Engineer: What surface of the target does this minibinder cover?

Analyst: It covers a helix and the neighboring strand edge on the small subunit of acetolactate synthase from Paraburkholderia. The binder's second helix lies against the target helix, and its strand pairs with the target strand. All structures and binding effects here are computed, not measured.

Engineer: The target sequence, possibly a single domain, is: MPENDRFRHQLQVTFTSDNEDAYASLERVTGCARRTGVELMSLRITRRGFHCHAWLRVGSDSRAAIDLLSNRLSAVIGLDDLLCCSDDVRVDSVD

The 80-residue starting design is: NKEEELEAVLKFIAKKALDAYYYGKENLLDLILSLLKEIIEKLKEIGIDVEDLEIEIDMDNLEESFEKILKSFKKKIKKQ

Computed backbone of the complex, before any changes:
């Protein structure tokens, strides 16, 4: 199952949220990705005490869509410790 | 009993998610997130500790993801 082969440009999104707010925060993030044309590839949610840690991998064939999503997420309120990391490891695919 | 109730709910939710995936529904992710929220609320209602819970979903391996989730929750029930 080539999960990481589907999209040329990928973004890892991680954040922390209160347990009661975690799924609302996830919907905000995934809704933003959907409206930007970026597709969710996988997600992981870990509950630790009173907090949830969320990790998402999203992808698109449009680098502009990835950049737009990253910028929009930085303006979303309620995402603690938000980190967006681009994951474009195929350097030989475009020259 | 609690384990039987949980298993029935999880099997129902997994079936709905797999049916939605099989028919290519848009908003499959929104459906999955809503169902997971219902599972967590149900676990709380029947008194299962939802602290230190790990949920992982791979959109390309939904059936496997839900089977892992079911197995994890069964272990939590047996510890209580």
């Amino acid at each position: 199952m080539p999960e990481n082969d589907r999209f040329r440009h990928q973004l890892q999104v991680t954040f922390t949220s209160d347990n009661e707010d975690a799924y609302a925060s996830l919907e905000r993030v995934t809704g933003c990705a959907r409206r930007t044309g970026v597709e969710l590839m996988s997600l992981r949610i870990t509950r630790r005490g009173f907090h949830c840690h969320a990790w998402l991998r999203v992808g698109s064939d449009s680098r502009a869509a990835i950049d737009l999503l990253s910028n929009r997420l930085s303006a979303v309120i309620g995402l603690d410790d938000l980190l967006c990391c681009s994951d474009d490891v195929r350097v030989d695919s475009v020259d | 009993n609690k384990e039987e109730e949980l298993e029935a709910v999880l099997k129902f939710i997994a079936k709905k998610a797999l049916d939605a995936y099989y028919y290519g529904k848009e908003n499959l992710l929104d459906l999955i997130l809503s169902l997971l929220k219902e599972i967590i609320e149900k676990l709380k209602e029947i008194g299962i500790d939802v602290e230190d819970l790990e949920i992982e979903i791979d959109m390309d391996n939904l059936e496997e993801s839900f089977e892992k989730i079911l197995k994890s929750f069964k272990k939590k029930i047996k510890k209580q």

What does D to F at position 30 do?

Analyst: Binder D30, in the second helix, forms a salt bridge with target R34. The mutant ranks about level with the start. F30 rests against target E27, and binder E54 gains a salt bridge to target R44, which may offset the lost one.

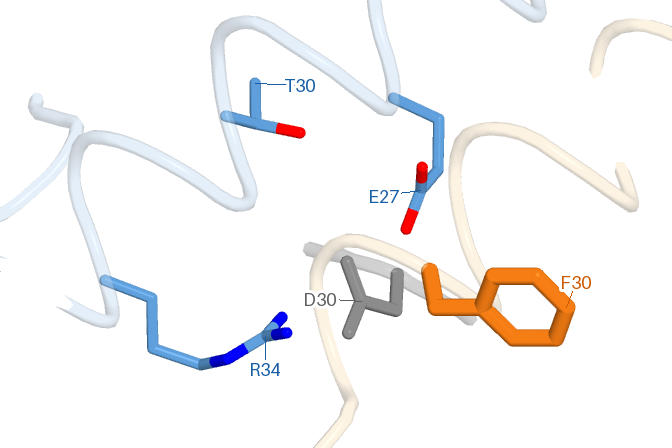
D to F at position 30, with the old side chain gray, the new one orange, and target E27, T30 and R34 blue. The close-ups each come from a single predicted structure, whose polar contacts are dashed; some don't hold up in repeat predictions, and the text doesn't count them.

Engineer: And N to W at position 27?

Analyst: This loop residue only grazes target R34. The calculation has no real preference. W27 finds no lasting partner, so its bulk seems unused, though binder K25 and E26 gain salt bridges to target E39 and R34, respectively.

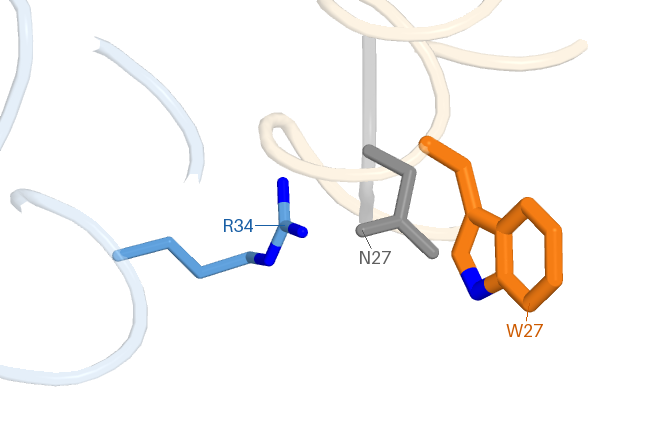
N to W at position 27, with target R34.

Engineer: What about D to N at position 52, in the strand?

Analyst: D52 pairs its backbone with that of target R47. The ranking hardly moves. N52 keeps that hydrogen bond, which presumably needs no side-chain charge.

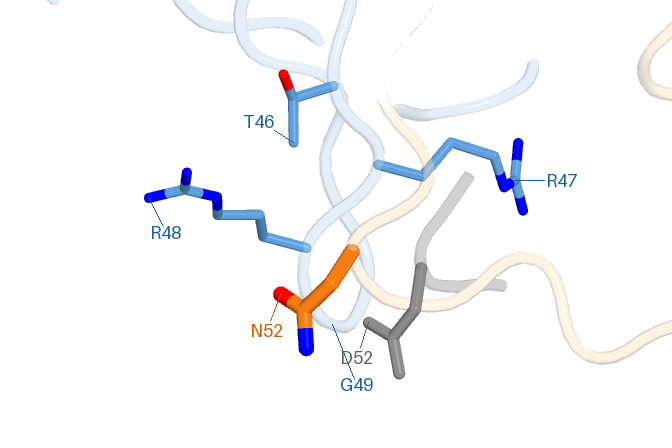
D to N at position 52, with target T46 through G49.

Engineer: Further along the strand, I to K at position 57?

Analyst: I57 makes a backbone hydrogen bond with target L43. This edit is predicted to destabilize the complex. The mutant has no reliable placement, so I can only infer that a charged side chain suits this hydrophobic neighborhood poorly.

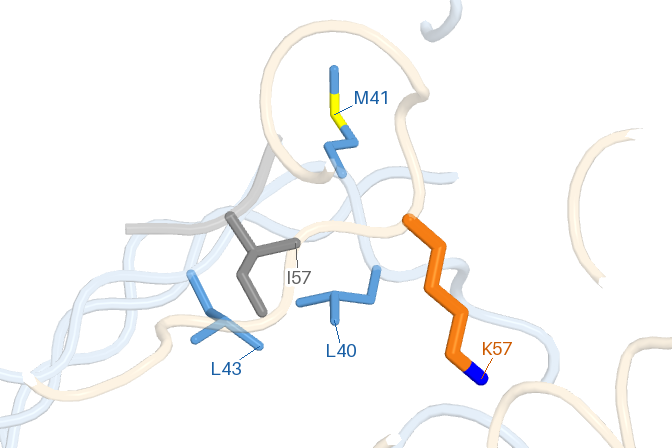
I to K at position 57, overlaid on the earlier design's pose, with target L40, M41 and L43.

Engineer: How does M to F at position 59 fare?

Analyst: M59, in a loop, nestles against target L40 and M41 and bonds to the M41 backbone. The two designs are comparable by the score. F59 preserves those contacts and reaches target S42, apparently doing much the same job.

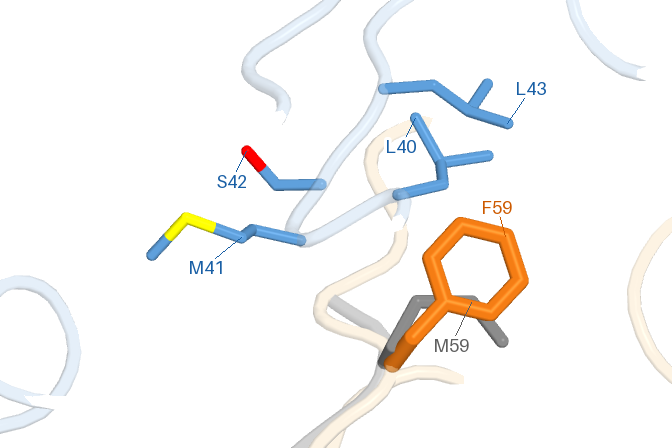
M to F at position 59, with target L40 through L43.

Engineer: And I to A at position 55?

Analyst: I55 pairs with target I45 across the strands. Predicted binding is essentially unchanged. Alanine retains the backbone bond, suggesting that the larger side chain adds little.

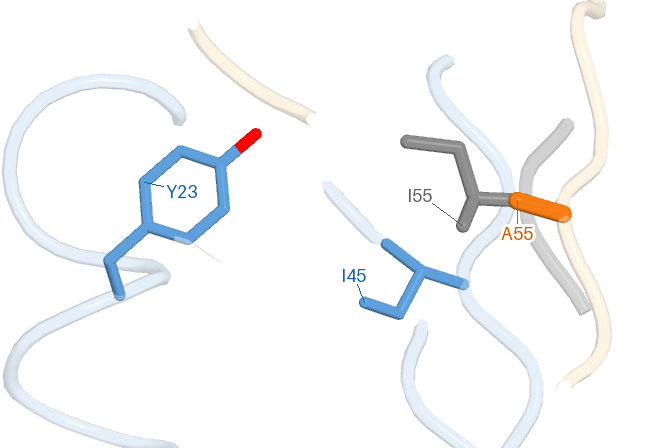
I to A at position 55, with target Y23 and I45.

Engineer: What happens with I to T at position 57?

Analyst: This again replaces the backbone partner of target L43. The mutant ranks lower, and its binding geometry is uncertain. Threonine is branched like isoleucine and suits strands, so lost hydrophobic character is a plausible cause for both it and lysine.

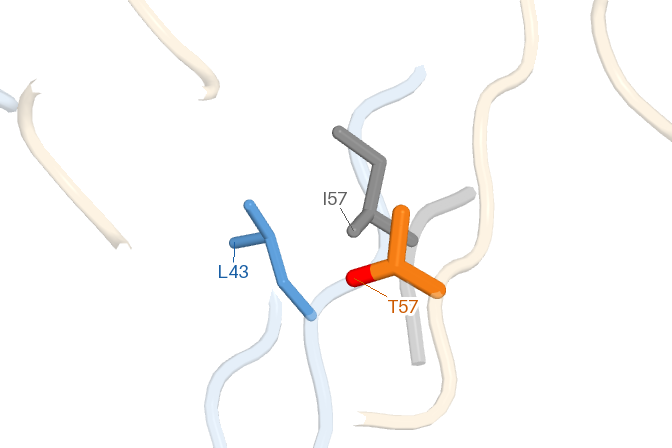
I to T at position 57, with target L43.

Engineer: E to Q at position 54?

Analyst: In the starting strand, E54 just brushes target R44, I45 and T46. The edit is neutral in the calculation. Q54 lies against R44, seemingly too modest a contact to matter.

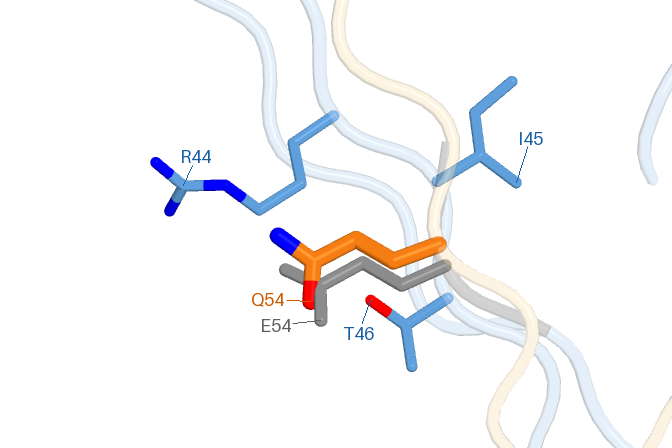
E to Q at position 54, with target R44, I45 and T46.

Engineer: What of M to E at position 59?

Analyst: Methionine supplies the contacts with target L40 and M41, including the backbone bond. The mutant ranks about the same. E59 gives these up and sits by the like-charged target E39. Elsewhere, binder E51 gains a backbone bond to target G49, while binder V50 loses its bond to target R47. The contacts don't explain this tolerance.

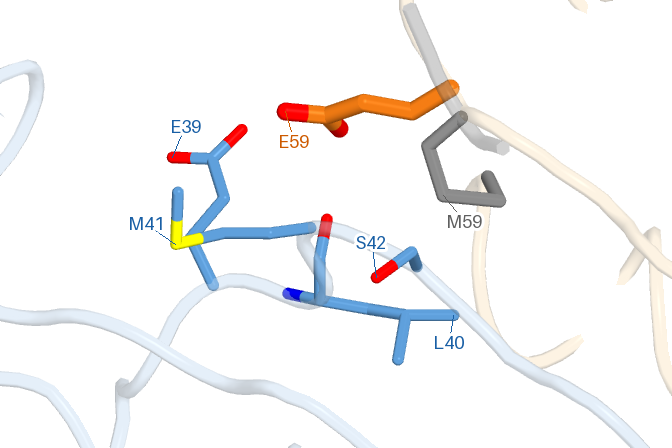
M to E at position 59, with target E39 through S42.

Engineer: And L to Y at position 53?

Analyst: L53, in the strand, leans on target R47 and pairs with its backbone. Against the start, still the best design so far, the edit is predicted to strengthen binding, and it is carried forward. Y53 keeps those contacts and adds hydrogen bonds to target Y23 and, through backbone, R48. Binder D52 also bonds to the backbone of target G49. The long ring with its polar tip may help link the target's strand and helix.

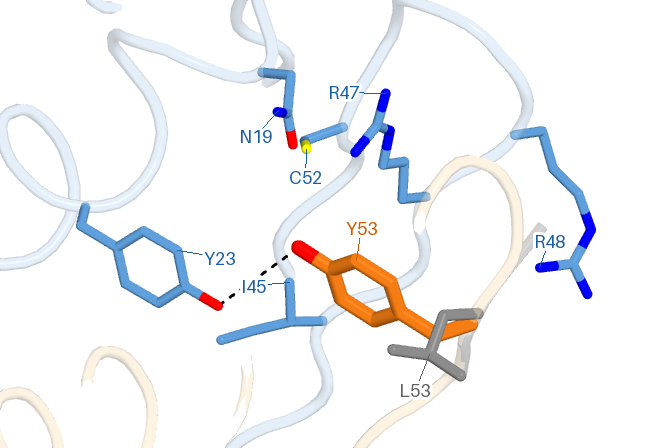
L to Y at position 53, with target residues including Y23, I45, R47 and R48.

Engineer: On that background, K to F at position 44?

Analyst: K44, in the second helix, has no persistent target contact in this design. Neither version is clearly favored. F44 finds no partner either, which probably explains the indifference.

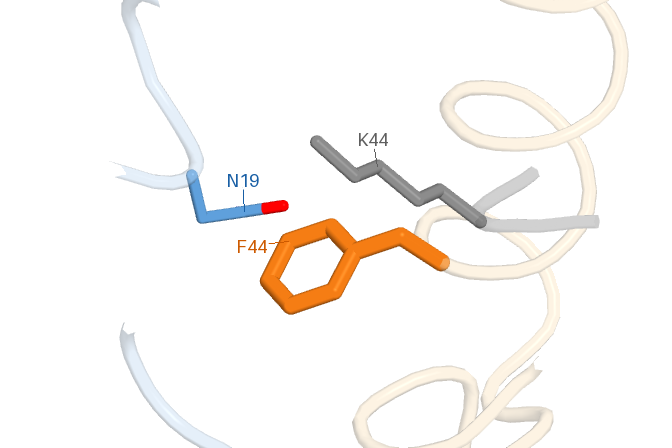
K to F at position 44, with target N19.

Engineer: In the same helix, I to T at position 40?

Analyst: Binder I40 sits against target Y23. The rank holds about steady. T40 only skims the ring, so close packing here appears dispensable.

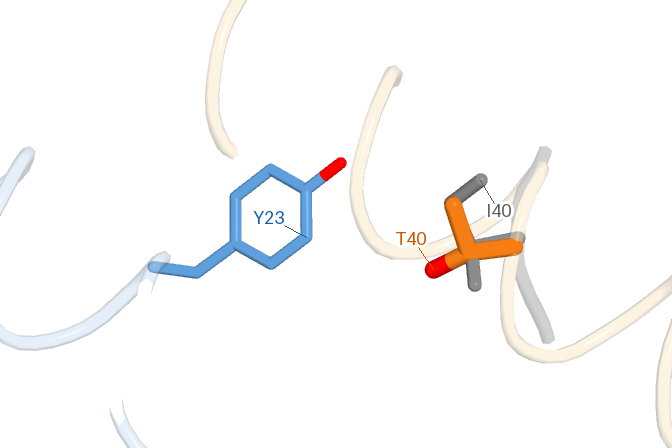
I to T at position 40, with target Y23.

Engineer: What does L to I at position 18 change?

Analyst: L18 lies in the first helix, without a stable target contact. The mutant is superior by the score and becomes the best design so far. I18 also stays off the target, but binder L36 now meets target L43. A shift in the binder's internal packing could be responsible.

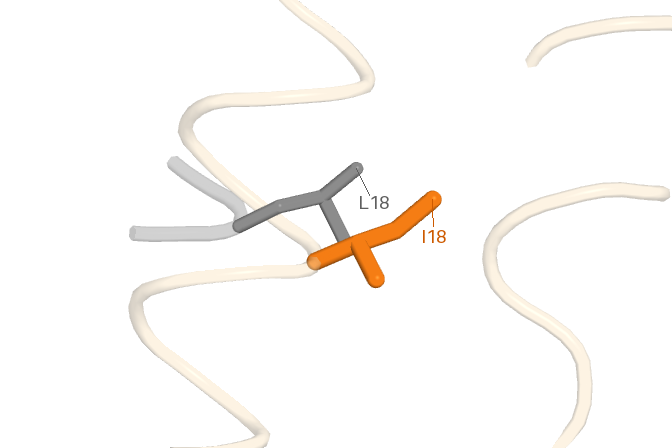
L to I at position 18, with no target residue near enough to show.

Engineer: And the reversal, Y to L at position 53?

Analyst: In the current design, Y53 contacts target R47 through packing and backbone pairing. The mutant ranks far lower, so tyrosine stays. Leucine keeps those contacts, but the bond from binder D52 to target G49 disappears. Tyrosine may hold this end of the strand in place, though the contacts only partly explain so large a drop.

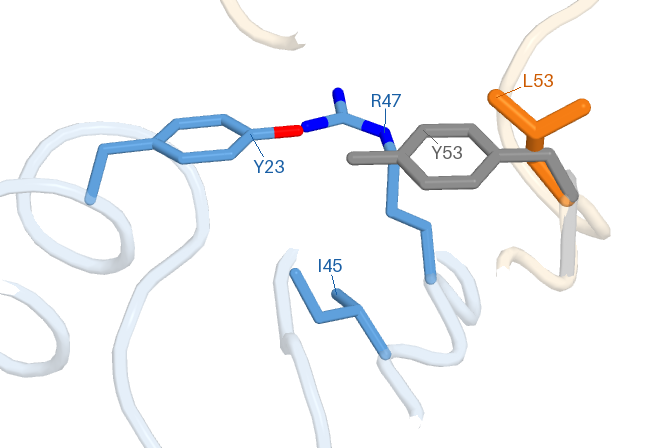
Y to L at position 53, with target Y23, I45 and R47.

Engineer: How about L to Q at position 29?

Analyst: L29, in the second helix, touches target T30 and L40. The calculation favors this edit, and it is kept. Q29 retains the L40 contact. Binder Y53 regains its hydrogen bond to target Y23, and binder I57 takes over from L36 against target L43. The benefit may come from the binder settling differently.

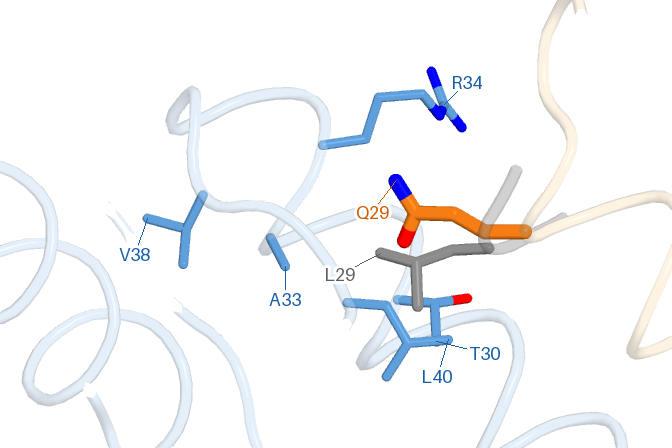
L to Q at position 29, with target T30, A33, R34, V38 and L40.

Engineer: What about L to V at position 33 together with E to N at position 54?

Analyst: L33, in the second helix, fits against target L26, E27 and T30, while E54 now rests on target R44. The pair is predicted to stabilize the complex, and both edits go forward. Those contacts persist, and N54 adds a hydrogen bond to target T46. Binder Q29 bonds to the backbone of target V38, and binder D30 to target T30 and the G31 backbone. Shorter side chains may allow a closer fit, but neither edit can be credited alone.

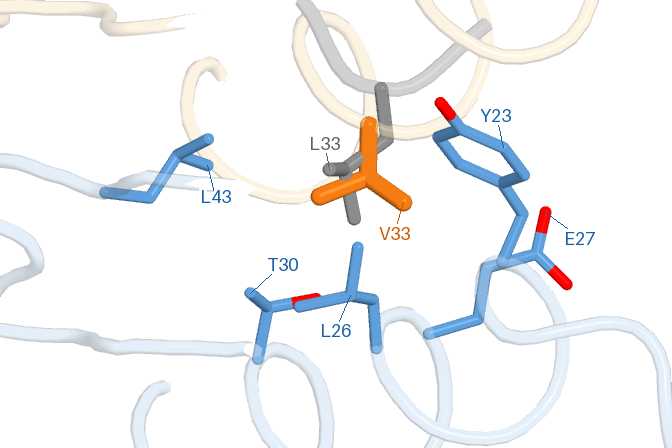
L to V at position 33, with target Y23, L26, E27, T30 and L43.

Engineer: K to G at position 37?

Analyst: K37 extends from the second helix along target Y23. The mutant roughly ties with the best design so far. Glycine scarcely reaches Y23, suggesting that this contact contributes little.

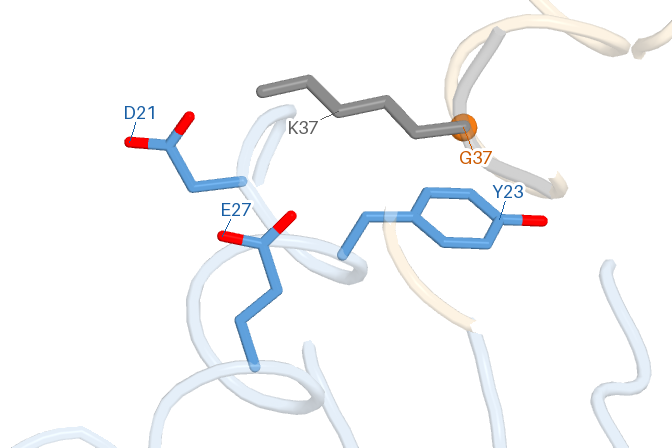
K to G at position 37, with target D21, Y23 and E27.

Engineer: And D to E at position 30?

Analyst: D30 now hydrogen-bonds to target T30 and G31, besides its salt bridge with R34. Predicted binding stays much the same, and D30 remains. E30 keeps the salt bridge and trades the hydrogen bonds for packing, apparently an even exchange.

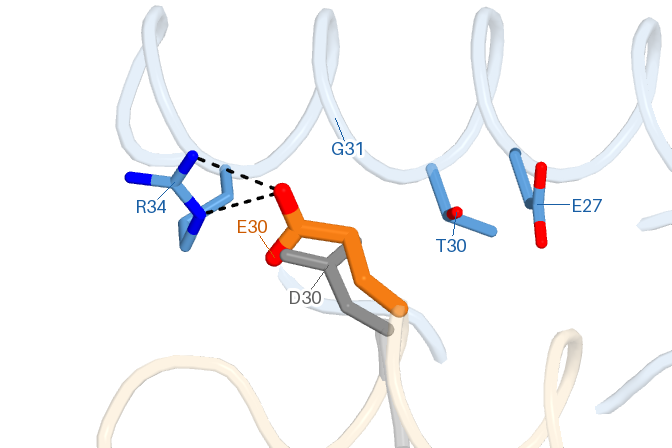
D to E at position 30, with target E27, T30, G31 and R34.

Engineer: Which design is best overall?

Analyst: The one carrying I18, Q29, V33, Y53 and N54. It ranks far higher than the start, and its interface is predicted with confidence. Its sequence is: NKEEELEAVLKFIAKKAIDAYYYGKENLQDLIVSLLKEIIEKLKEIGIDVEDYNIEIDMDNLEESFEKILKSFKKKIKKQ

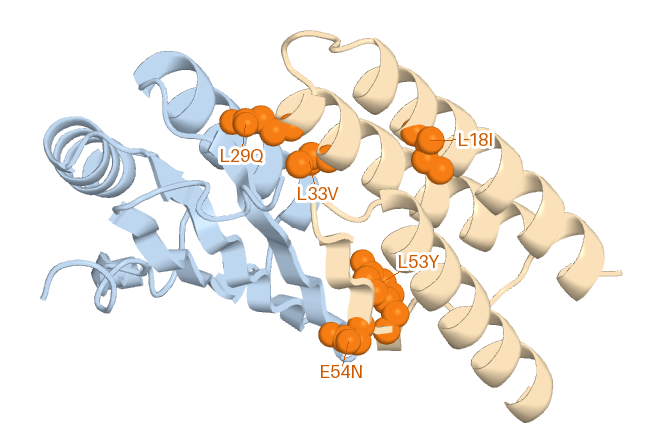
The final complex, with the target pale blue, the binder pale orange and the changed side chains as orange spheres.

Engineer: So what does this target want from a binder?

Analyst: The predictions favor backbone pairing along the target's strand edge, with binder positions 51, 53, 55, 57 and 59 meeting target G49, R47, I45, L43 and M41, respectively. They prefer tyrosine at 53, between target Y23 and R47, and hydrophobic isoleucine at 57, against target L43. Leucine at 53 and lysine or threonine at 57 are the choices to avoid.

On the binder's second helix, they favor glutamine at 29, whose amide can bond to exposed target backbone, in the final model at T30, V38 and L40. Compact V33 against the target helix and polar N54 beside target T46 are favored as a pair. Isoleucine at 18 seems to help indirectly.

An acid at binder position 30 complements target R34, although phenylalanine does about as well in the starting design. Binder positions 27, 37, 40, 44, 52, 55 and 59 tolerate the edits tried without predicted gain, so a visible contact alone does not show that a side chain matters.